# Reading an antibody interface on a TetR family regulator

The target was a TetR family transcriptional regulator from Rhodobacterales, possibly one domain of it: MSQTPPKPHHHGDLRAALIRAGIDILQTDGFHGLSLRKCAARAGVSHAAPAHHFDGLAGLKGAIAHHGLTLFREAMVAASKDETDDLARLKGICRGYLNFVAARPALFRLMFGFESHEIEKAAREIDDAVAYDVLRAACAPFVRKDLPAPILEAQVWSLIHGYATLYLTGNFLRDVHALPEQEAFDQVMAALDRMVSL

The starting binder was an antibody Fv: VH: DVQLQESGPGLVKPSQSLSLTCSVTGYSITNLYVDSWIRQFPGNKLEWMGYIMPFFGTGFNPSLKSRFSITRDTSKNQFFLKLNSVTTEDTATYYCTRGYLFLLPFAFWGQGTSVTVSS VL: DIQLTQTTSSLSASLGDRVTISCRASQDISKYLNWYQQKPDGTVKLLIYYADYLASGVPSRFTASGSGRDYSLAISNLEQEDIATYFCQQDHRRPFTFGGGTKLEIK

Structure prediction before any mutation:
């Protein structure tokens, strides 16, 4: 059996494999389980391979976080793409936001840097606002003279980010409402009706 | 009010790296801000170089993405530019800016610092 | 990349006049257009955001309008402190881009 598969010699092939391995490790081992060595082992490459693609663990974390923004966009699009009503589509964006956070809490922590208030080496990210553009598009139908696009975008993002953050900390689950999770989400997102209707 | 001040060398040799610091002072209601670098070439052309955001990492002008990096130290209220492999075409006045998430990336500007790239 | 064109590179006016500065985008930017004032000493200040909203502390004699590809800044009752170069800038798409500037002089 050949141990040398034919492949084009592109940096993106191995770099992408290491990033995917890192995302898998975050999913199985949590936020603190990530290391260059584990990523190399998971991707089936030498221990030295990551040093050719990333500036240490911080560089790998930055690349994984950047790719996480793509997965984040995909979750928001997937939750909204079949909605024909503009408000339902906007709420779908918010559902996709929460779906990503619930499914990938370690990746979400890495992307938002709750533990990194120090200098962060975030060079080499490309197109990191793709998720933001999905939000802009979902807000566009509701823009009016007294509700300019940047204000509406800030309001919607603040609402869903606040909900998602409270969701992850567990404090929201001790809510005096004692509602099922889906119903609690729907009741909080009902604020969107009031933001965009008047 | 927010005030920004650029600091760093005014002269850099070709092929070296340019490093600049932006120090931010003054009252701020929130830490939800976007920090950016903008440069102005001789002849007044302004170019956005890139930004760093609290939650979404960085964005870069594609013409600079392989040479430019931006980092932030929130404990010191500072952010930094690094531009590798400079040439005489990188001679410009460099501005740091601060804006608010979702509203405007360049609400507040530093005074600007002149950088000359010359052998 | 979205190109912004300010066809007037300089203009001259008298104190008390009204002037209008134009900015044209190479494509529809959906009012994601901002205006800045650069004083002769190089200091830069935000004037207008989202096509027609005044930034904090900006005098009401500054007004702006526009949609689609065409935007304008108007300055009424010109004062000596309005000697500056005025830039438009879009934040619709990355890379964010600036117009070439319009230098205003008071004669």
């Amino acid at each position: 059996m050949s141990q040398t598969p034919p492949k084009p010699h592109h940096h993106g092939d191995l770099r992408a494999a290491l990033i995917r391995a890192g995302i898998d490790i975050l999913q199985t081992d949590g936020f603190h389980g990530l290391s260059l060595r584990k990523c190399a082992a998971r991707a089936g490459v030498s221990h030295a391979a990551p040093a050719h693609h990333f500036d240490g663990l911080a560089g790998l974390k930055g690349a994984i976080a950047h790719h996480g923004l793509t997965l984040f966009r995909e979750a928001m699009v997937a939750a909204s793409k079949d909605e024909t009503d503009d408000l339902a589509r906007l709420k779908g964006i918010c559902r996709g936001y929460l779906n990503f956070v619930a499914a990938r809490p370690a990746l979400f922590r890495l992307m938002f840097g709750f533990e990194s208030h120090e200098i962060e080496k975030a060079a080499r990210e490309i197109d990191d606002a793709v998720a933001y553009d999905v939000l802009r598009a979902a807000c566009a139908p509701f823009v009016r003279k007294d509700l300019p696009a940047p204000i509406l975008e800030a309001q919607v993002w603040s609402l869903i980010h606040g909900y998602a953050t409270l969701y992850l900390t567990g404090n929201f689950l001790r809510d005096v409402h004692a509602l099922p999770e889906q119903e609690a989400f729907d009741q909080v997102m009902a604020a969107l009706d009031r933001m965009v209707s008047l | 009010d927010v005030q920004l001040q650029e600091s760093g060398p005014g002269l850099v040799k070709p092929s070296q790296s340019l490093s600049l610091t932006c120090s931010v002072t003054g009252y701020s209601i929130t830490n939800l801000y976007v920090d950016s670098w903008i440069r102005q070439f001789p002849g007044n052309k302004l170019e956005w170089m890139g930004y760093i955001m609290p939650f979404f990492g960085t964005g870069f002008n594609p013409s600079l993405k392989s040479r430019f990096s931006i980092t932030r130290d929130t404990s010191k209220n500072q952010f930094f530019l690094k531009l590798n492999s400079v040439t005489t075409e990188d001679t410009a006045t460099y501005y740091c800016t601060r804006g608010y998430l979702f509203l405007l990336p360049f609400a507040f500007w530093g005074q600007g610092t002149s950088v000359t790239v010359s052998s | 990349d979205i190109q912004l064109t300010q066809t007037t590179s300089s203009l001259s006016a008298s104190l008390g006049d009204r002037v209008t500065i134009s900015c044209r985008a190479s494509q529809d930017i959906s009012k994601y257009l901002n205006w800045y004032q650069q004083k002769p000493d190089g200091t830069v200040k935000l004037l207008i955001y989202y096509a027609d909203y005044l930034a904090s502390g900006v005098p009401s004699r500054f007004t702006a309008s526009g949609s689609g590809r065409d935007y304008s800044l108007a300055i009424s009752n010109l004062e000596q402190e309005d000697i500056a170069t005025y830039f438009c800038q879009q934040d619709h798409r990355r890379p964010f881009t600036f117009g070439g500037g319009t230098k205003l002089e008071i004669k």

The site combined helical residues of the target, including F112, Y132, R136 and W157, with loops around I126 and K145. The heavy-chain CDR-H2 and CDR-H3 loops met the aromatic patch formed by F112, Y132 and W157, while the light-chain loops lay near R136 and K145 to P150. Numbering ran sequentially along each chain, without an antibody numbering scheme.

Every structure here was modelled, and every statement about binding came from a prediction, not a measurement. Each round was built on the baseline, the best design up to that point, and compared with it.

## CDR-H2 and the aromatic patch

Round 1 made the heavy-chain edit Y51F, where the tyrosine only grazed target A129. Predicted affinity increased, and the edit was kept. F51 settled against A129, probably because a ring without a hydroxyl suited that small nonpolar neighbor. Nearby, heavy-chain T58 gained hydrogen bonds to the target backbone at I126 and D128, and heavy-chain F56 traded contact with target F112 for A131, so the benefit may have been partly indirect.

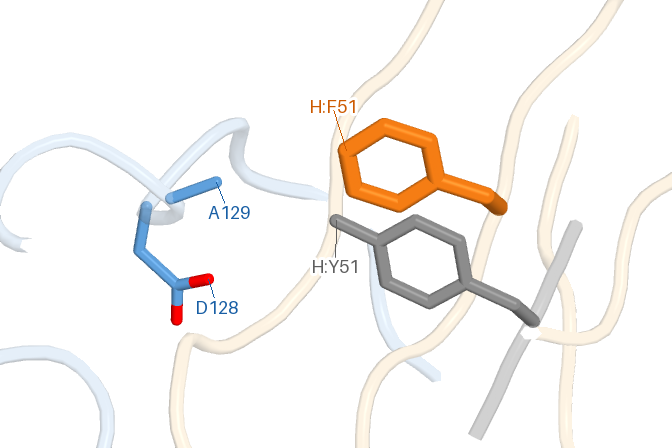
Heavy-chain Y51F near target D128 and A129, with the old side chain in gray, the new one in orange and the target's residues in blue. The close-ups each come from a single predicted structure, whose polar contacts are dashed; the description keeps to bonds found in a majority of the models.

Round 2 added a hydroxyl with heavy-chain F55Y. The phenylalanine had rested against target F112 and W157. The modelled interaction got stronger, and Y55 joined the baseline. It kept the same partners, while heavy-chain F56 regained target F112. No hydrogen bond appeared for the hydroxyl, so a small adjustment in packing was the more plausible cause.

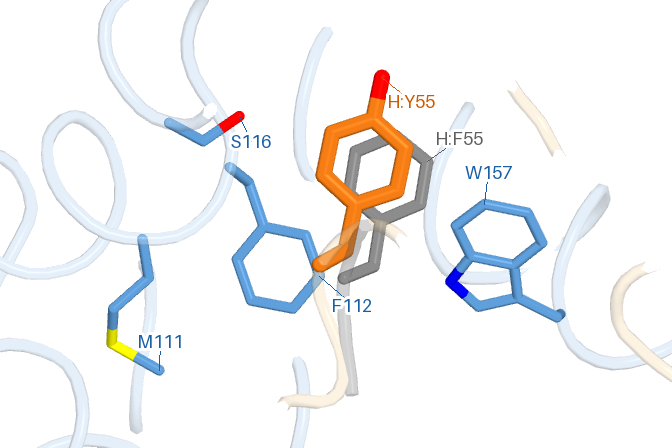
Heavy-chain F55Y with target M111, F112, S116 and W157.

Round 3 tried heavy-chain Y55K, replacing that ring beside target F112 and W157 with a flexible, charged chain. Computed binding went down sharply, and the tyrosine stayed. The variant could not be placed on the target with confidence, so no new contacts could be read. A charge was presumably costly in such nonpolar surroundings.

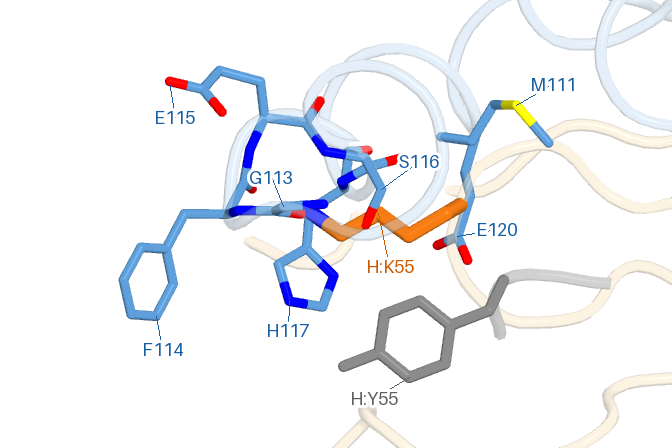
Heavy-chain Y55K, laid onto the earlier design's pose, near target M111, S116, H117 and E120.

Round 4 moved one residue along, to heavy-chain F56W. The phenylalanine touched target F112, A131, Y132 and W157. The predicted effect was positive, and the edit was carried forward. Tryptophan retained those neighbors and also reached target F72, Y97 and L135, which suggested a hydrophobic pocket that the smaller ring had left partly empty. Elsewhere, light-chain R94 came to lie against target D127.

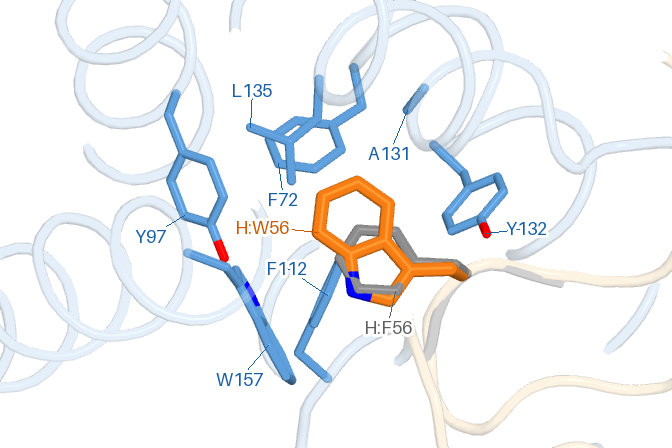
Heavy-chain F56W among target F72, Y97, F112, A131, Y132, L135 and W157.

In round 5, heavy-chain W56V put a small branched side chain where the indole had spanned that pocket. Predicted affinity decreased steeply, and W56 was retained. The model gave no reliable binding arrangement. Valine is hydrophobic too, but it was probably too short to fill the space. The order of tryptophan, phenylalanine and valine followed their size.

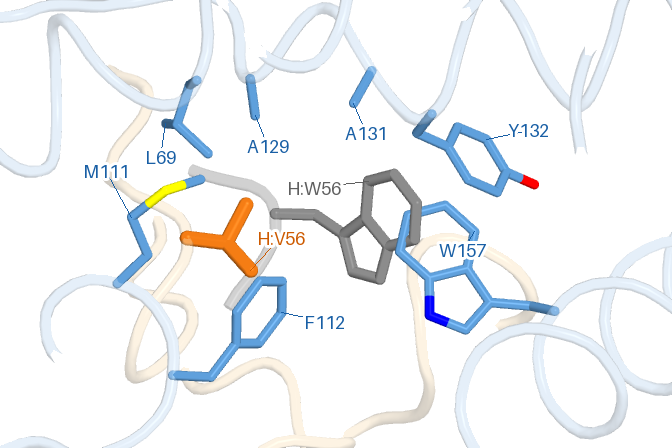
Heavy-chain W56V with target L69, F112, A131, Y132 and W157.

## CDR-L3 and its charged neighbors

Round 6 tested light-chain H92L, at a histidine that merely brushed target R136. Computed binding was essentially unchanged, and the baseline stood. Leucine made equally faint contact, while heavy-chain L32 lost touch with target W157. Neither side chain at position 92 seemed to contribute much.

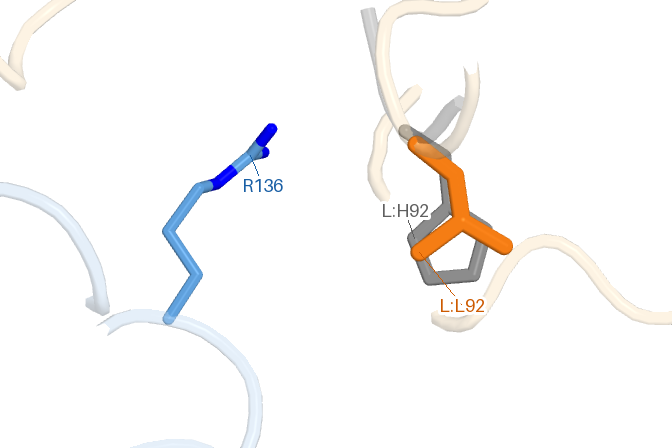
Light-chain H92L beside target R136.

Round 7 introduced light-chain R94I. The arginine lay along target D127 and formed salt bridges with D127 and D133. The modelled interaction got much weaker, so the edit was dropped. Isoleucine found target V130 but could not pair with the aspartates, and heavy-chain F51 and M53 both left target A129. The new hydrophobic contact apparently could not replace the charge pairing, which may also have helped to position CDR-H2.

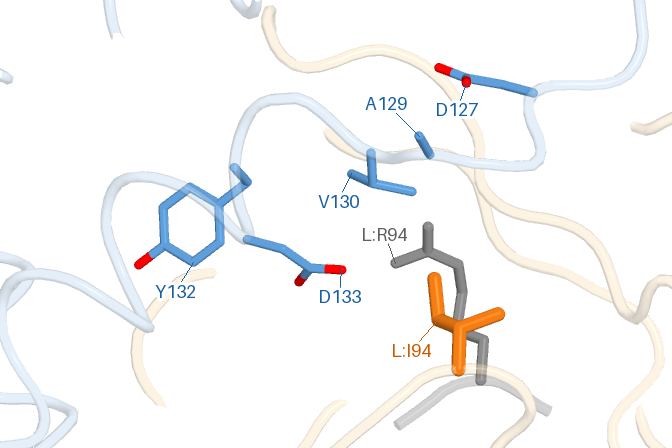
Light-chain R94I with target D127, A129, V130, Y132 and D133.

## CDR-H2 between helix and loop

Round 8 returned to the heavy-chain tyrosine with Y55R. In the baseline, its ring contacted target F112, S116 and W157. The predicted effect was strongly negative, and the edit was discarded. Arginine stayed against F112 and hydrogen-bonded to its backbone but lost S116 and W157, while heavy-chain W56 and F102 both lost target L135. Taken with the lysine result, this suggested that positive charge here disturbed the surrounding hydrophobic packing.

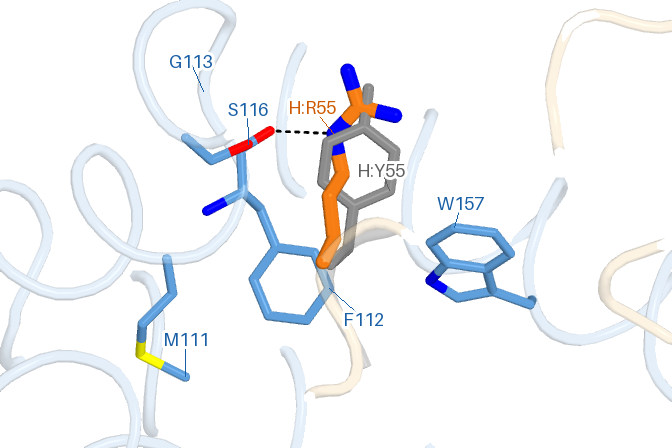
Heavy-chain Y55R near target M111, F112, G113, S116 and W157.

Round 9 made heavy-chain T58F. The threonine touched target R124 and hydrogen-bonded to I126, D128 and A129, largely through backbone atoms. Computed binding went down by a wide margin, leaving T58 in place. Phenylalanine only skimmed target H66, D128 and A129, and the hydrogen bonds vanished. Heavy-chain R72 also lost its backbone pairing with target K121. The bulky ring probably kept the two backbones apart, showing how a side chain can matter even to bonds it does not make itself.

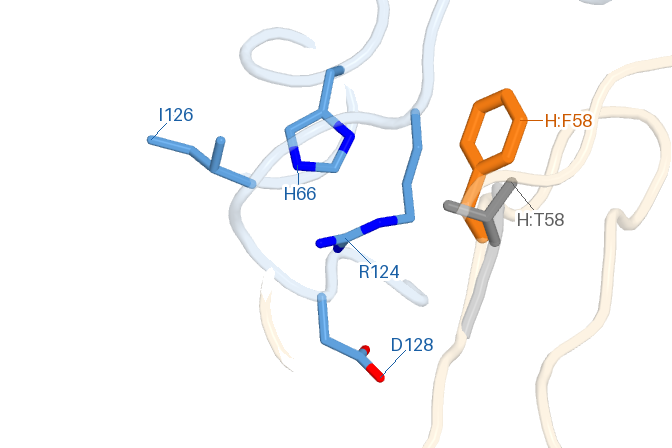
Heavy-chain T58F with target H66, R124, I126 and D128.

## Positions across both chains

Round 10 combined heavy-chain N31K in CDR-H1, heavy-chain P105A in CDR-H3 and light-chain H92L. Neither N31 nor P105 had a lasting target contact, and H92 was only marginally in touch with target R136. Predicted affinity increased, and all three edits entered the baseline.

K31 and A105 still made no consistent contact, but the L92 backbone hydrogen-bonded to target R136. Light-chain D91 gained a salt bridge to R136, and heavy-chain F102 reached target P150. Some contacts were lost, including the hydrogen bond from light-chain Y32 to target E153. H92L alone had been neutral, so the gain seemed to need at least one heavy-chain edit, perhaps acting through loop shape. No single edit could be credited.

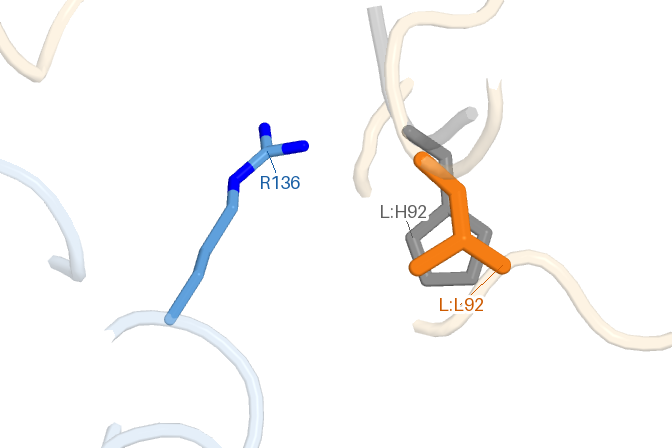
Light-chain H92L, one of this round's edits, next to target R136.

Round 11 shortened the arginine that paired with target D127 and D133, through light-chain R94A. The result was a large decrease in predicted affinity, and R94 remained. Alanine touched target V130 and made a backbone hydrogen bond to D133, but the salt bridges were gone, and heavy-chain F51 and M53 again left target A129. Since small and large nonpolar replacements had fared alike, the missing charge was a likelier cause than crowding.

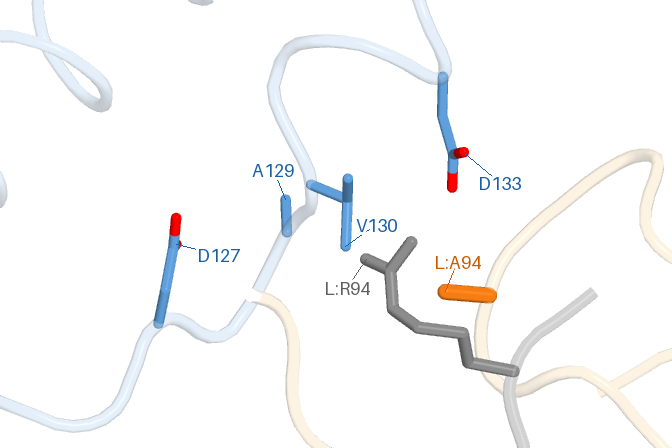
Light-chain R94A with target D127, A129, V130 and D133.

Round 12 examined heavy-chain Y55M, once more at the ring contacting target F112, S116 and W157. The predicted effect was about neutral, and the baseline kept tyrosine. Methionine gave up S116 but held both aromatic partners. It is flexible like lysine and arginine, yet uncharged, so the position appeared to need neutral packing against F112 and W157 more than a ring as such.

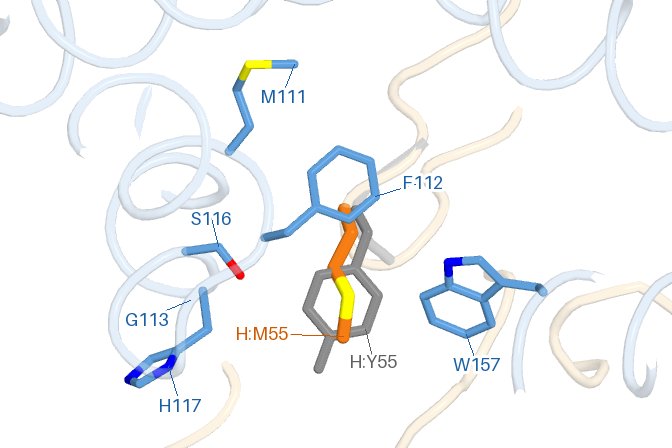
Heavy-chain Y55M near target M111, F112, S116 and W157.

## CDR-H3 against the helices

Round 13 made heavy-chain F102V, at a phenylalanine surrounded by target Y132, L135, P150, E153, A154 and W157. The modelled interaction got weaker, and the edit was not kept. Valine reached only Y132 and A154, and heavy-chain W56 and L104 lost contacts as well. The larger ring probably both filled its own niche and supported its neighbors.

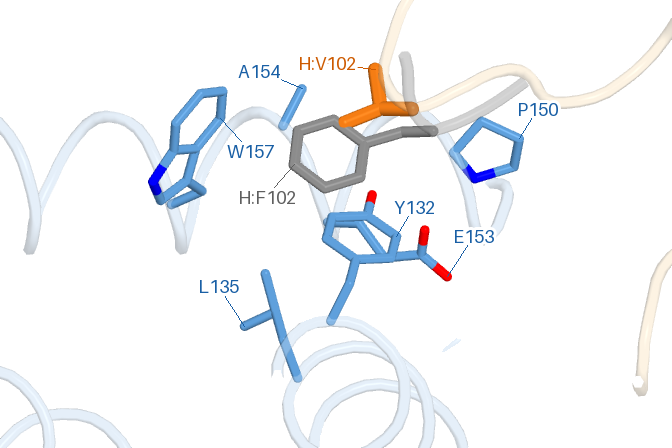
Heavy-chain F102V among target Y132, L135, P150, E153, A154 and W157.

Round 14 swapped isomers with heavy-chain L103I, where leucine leaned on target P150. Computed binding hardly moved, so leucine stayed. Isoleucine made the same contact, suggesting that the position of the branch mattered little here.

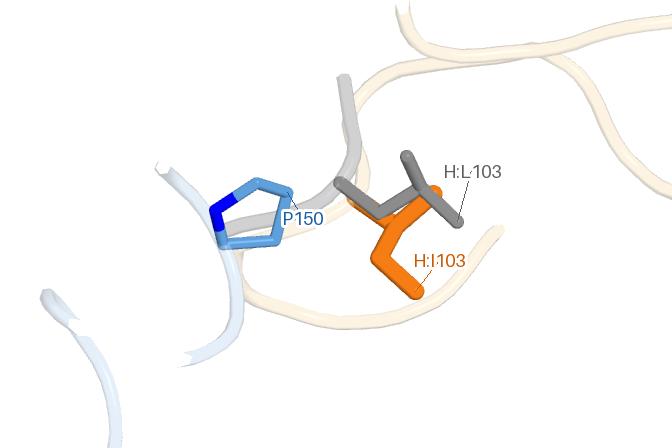
Heavy-chain L103I beside target P150.

In round 15, heavy-chain L104F enlarged a residue that sat against target Y132. Predicted affinity held about level, and the edit was not adopted. Phenylalanine kept Y132 and added target R136, but light-chain D91 lost its salt bridge to that arginine. The gain and the loss may have cancelled.

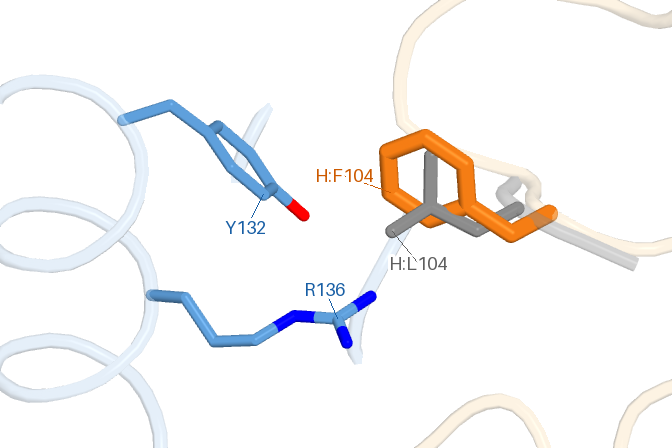
Heavy-chain L104F with target Y132 and R136.

## The surface around target Y132 and R136

Round 16 tried light-chain Y32M in CDR-L1, where tyrosine contacted target R136 and A149. The modelled interaction was much the same, and the baseline was unchanged. Methionine kept R136 and lost A149, while heavy-chain M53 slipped off target A129. The ring therefore seemed dispensable.

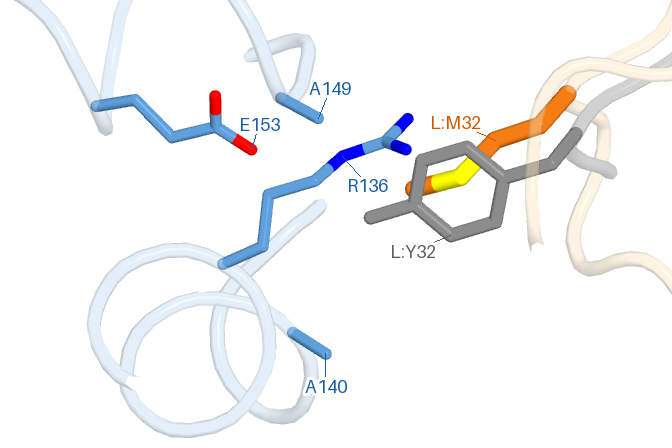
Light-chain Y32M near target R136, A140, A149 and E153.

Round 17 brought together heavy-chain M53L, heavy-chain L104S and light-chain R94H. M53 had touched target A129 and Y132, L104 had touched Y132, and R94 had bridged D127 and D133. The predicted effect was heavily negative, and none of the edits was kept. L53 was left with only glancing contacts and S104 with no persistent ones. H94 touched target V130 and hydrogen-bonded to D133, without salt bridges. That loss echoed the earlier edits at position 94, but poorer packing around Y132 could also have contributed, and the effects could not be separated.

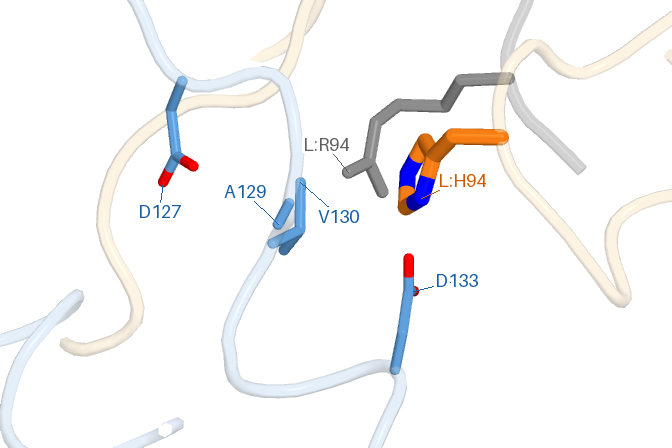
Light-chain R94H, one of this round's edits, with target D127, A129, V130 and D133.

## The assembled interface

The best design overall was the baseline from round 10: VH: DVQLQESGPGLVKPSQSLSLTCSVTGYSITKLYVDSWIRQFPGNKLEWMGFIMPYWGTGFNPSLKSRFSITRDTSKNQFFLKLNSVTTEDTATYYCTRGYLFLLAFAFWGQGTSVTVSS VL: DIQLTQTTSSLSASLGDRVTISCRASQDISKYLNWYQQKPDGTVKLLIYYADYLASGVPSRFTASGSGRDYSLAISNLEQEDIATYFCQQDLRRPFTFGGGTKLEIK

It carried heavy-chain N31K, Y51F, F55Y, F56W and P105A, plus light-chain H92L. Its predicted affinity was far higher than that of the starting design, and its interface was modelled with confidence.

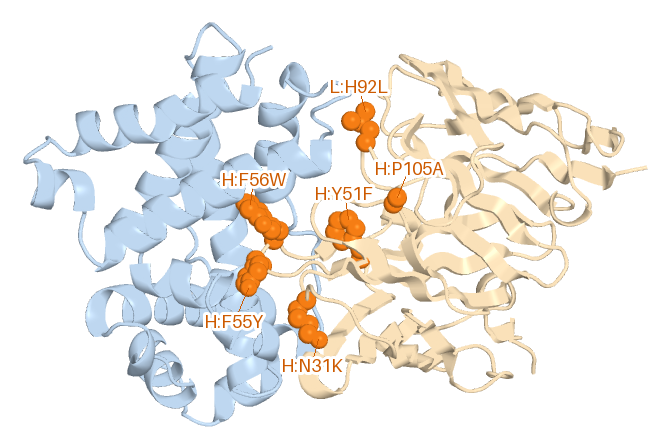
The whole final complex, with the target in pale blue, the binder in pale orange and the side chains that differ from the start as orange spheres.

## What this target wants

The predictions favored large aromatic side chains in the hydrophobic center: heavy-chain W56 in the pocket lined by target F72, Y97, F112 and L135, and heavy-chain F102 among target Y132, A154 and W157. Beside them, heavy-chain position 55 did best with an uncharged tyrosine or methionine, and position 51 with phenylalanine against target A129.

Along the target's acidic loop, the predictions favored a compact heavy-chain T58, which allowed backbone pairing with D128 and A129, and light-chain R94 to bridge D127 and D133. Heavy-chain positions 103 and 104 and light-chain positions 32 and 92 tolerated the hydrophobic replacements tried singly.

The changes to avoid, by the same predictions, were shrinking heavy-chain 56 or 102, placing a positive charge at heavy-chain 55, putting a bulky ring at heavy-chain 58, and removing the arginine at light-chain 94.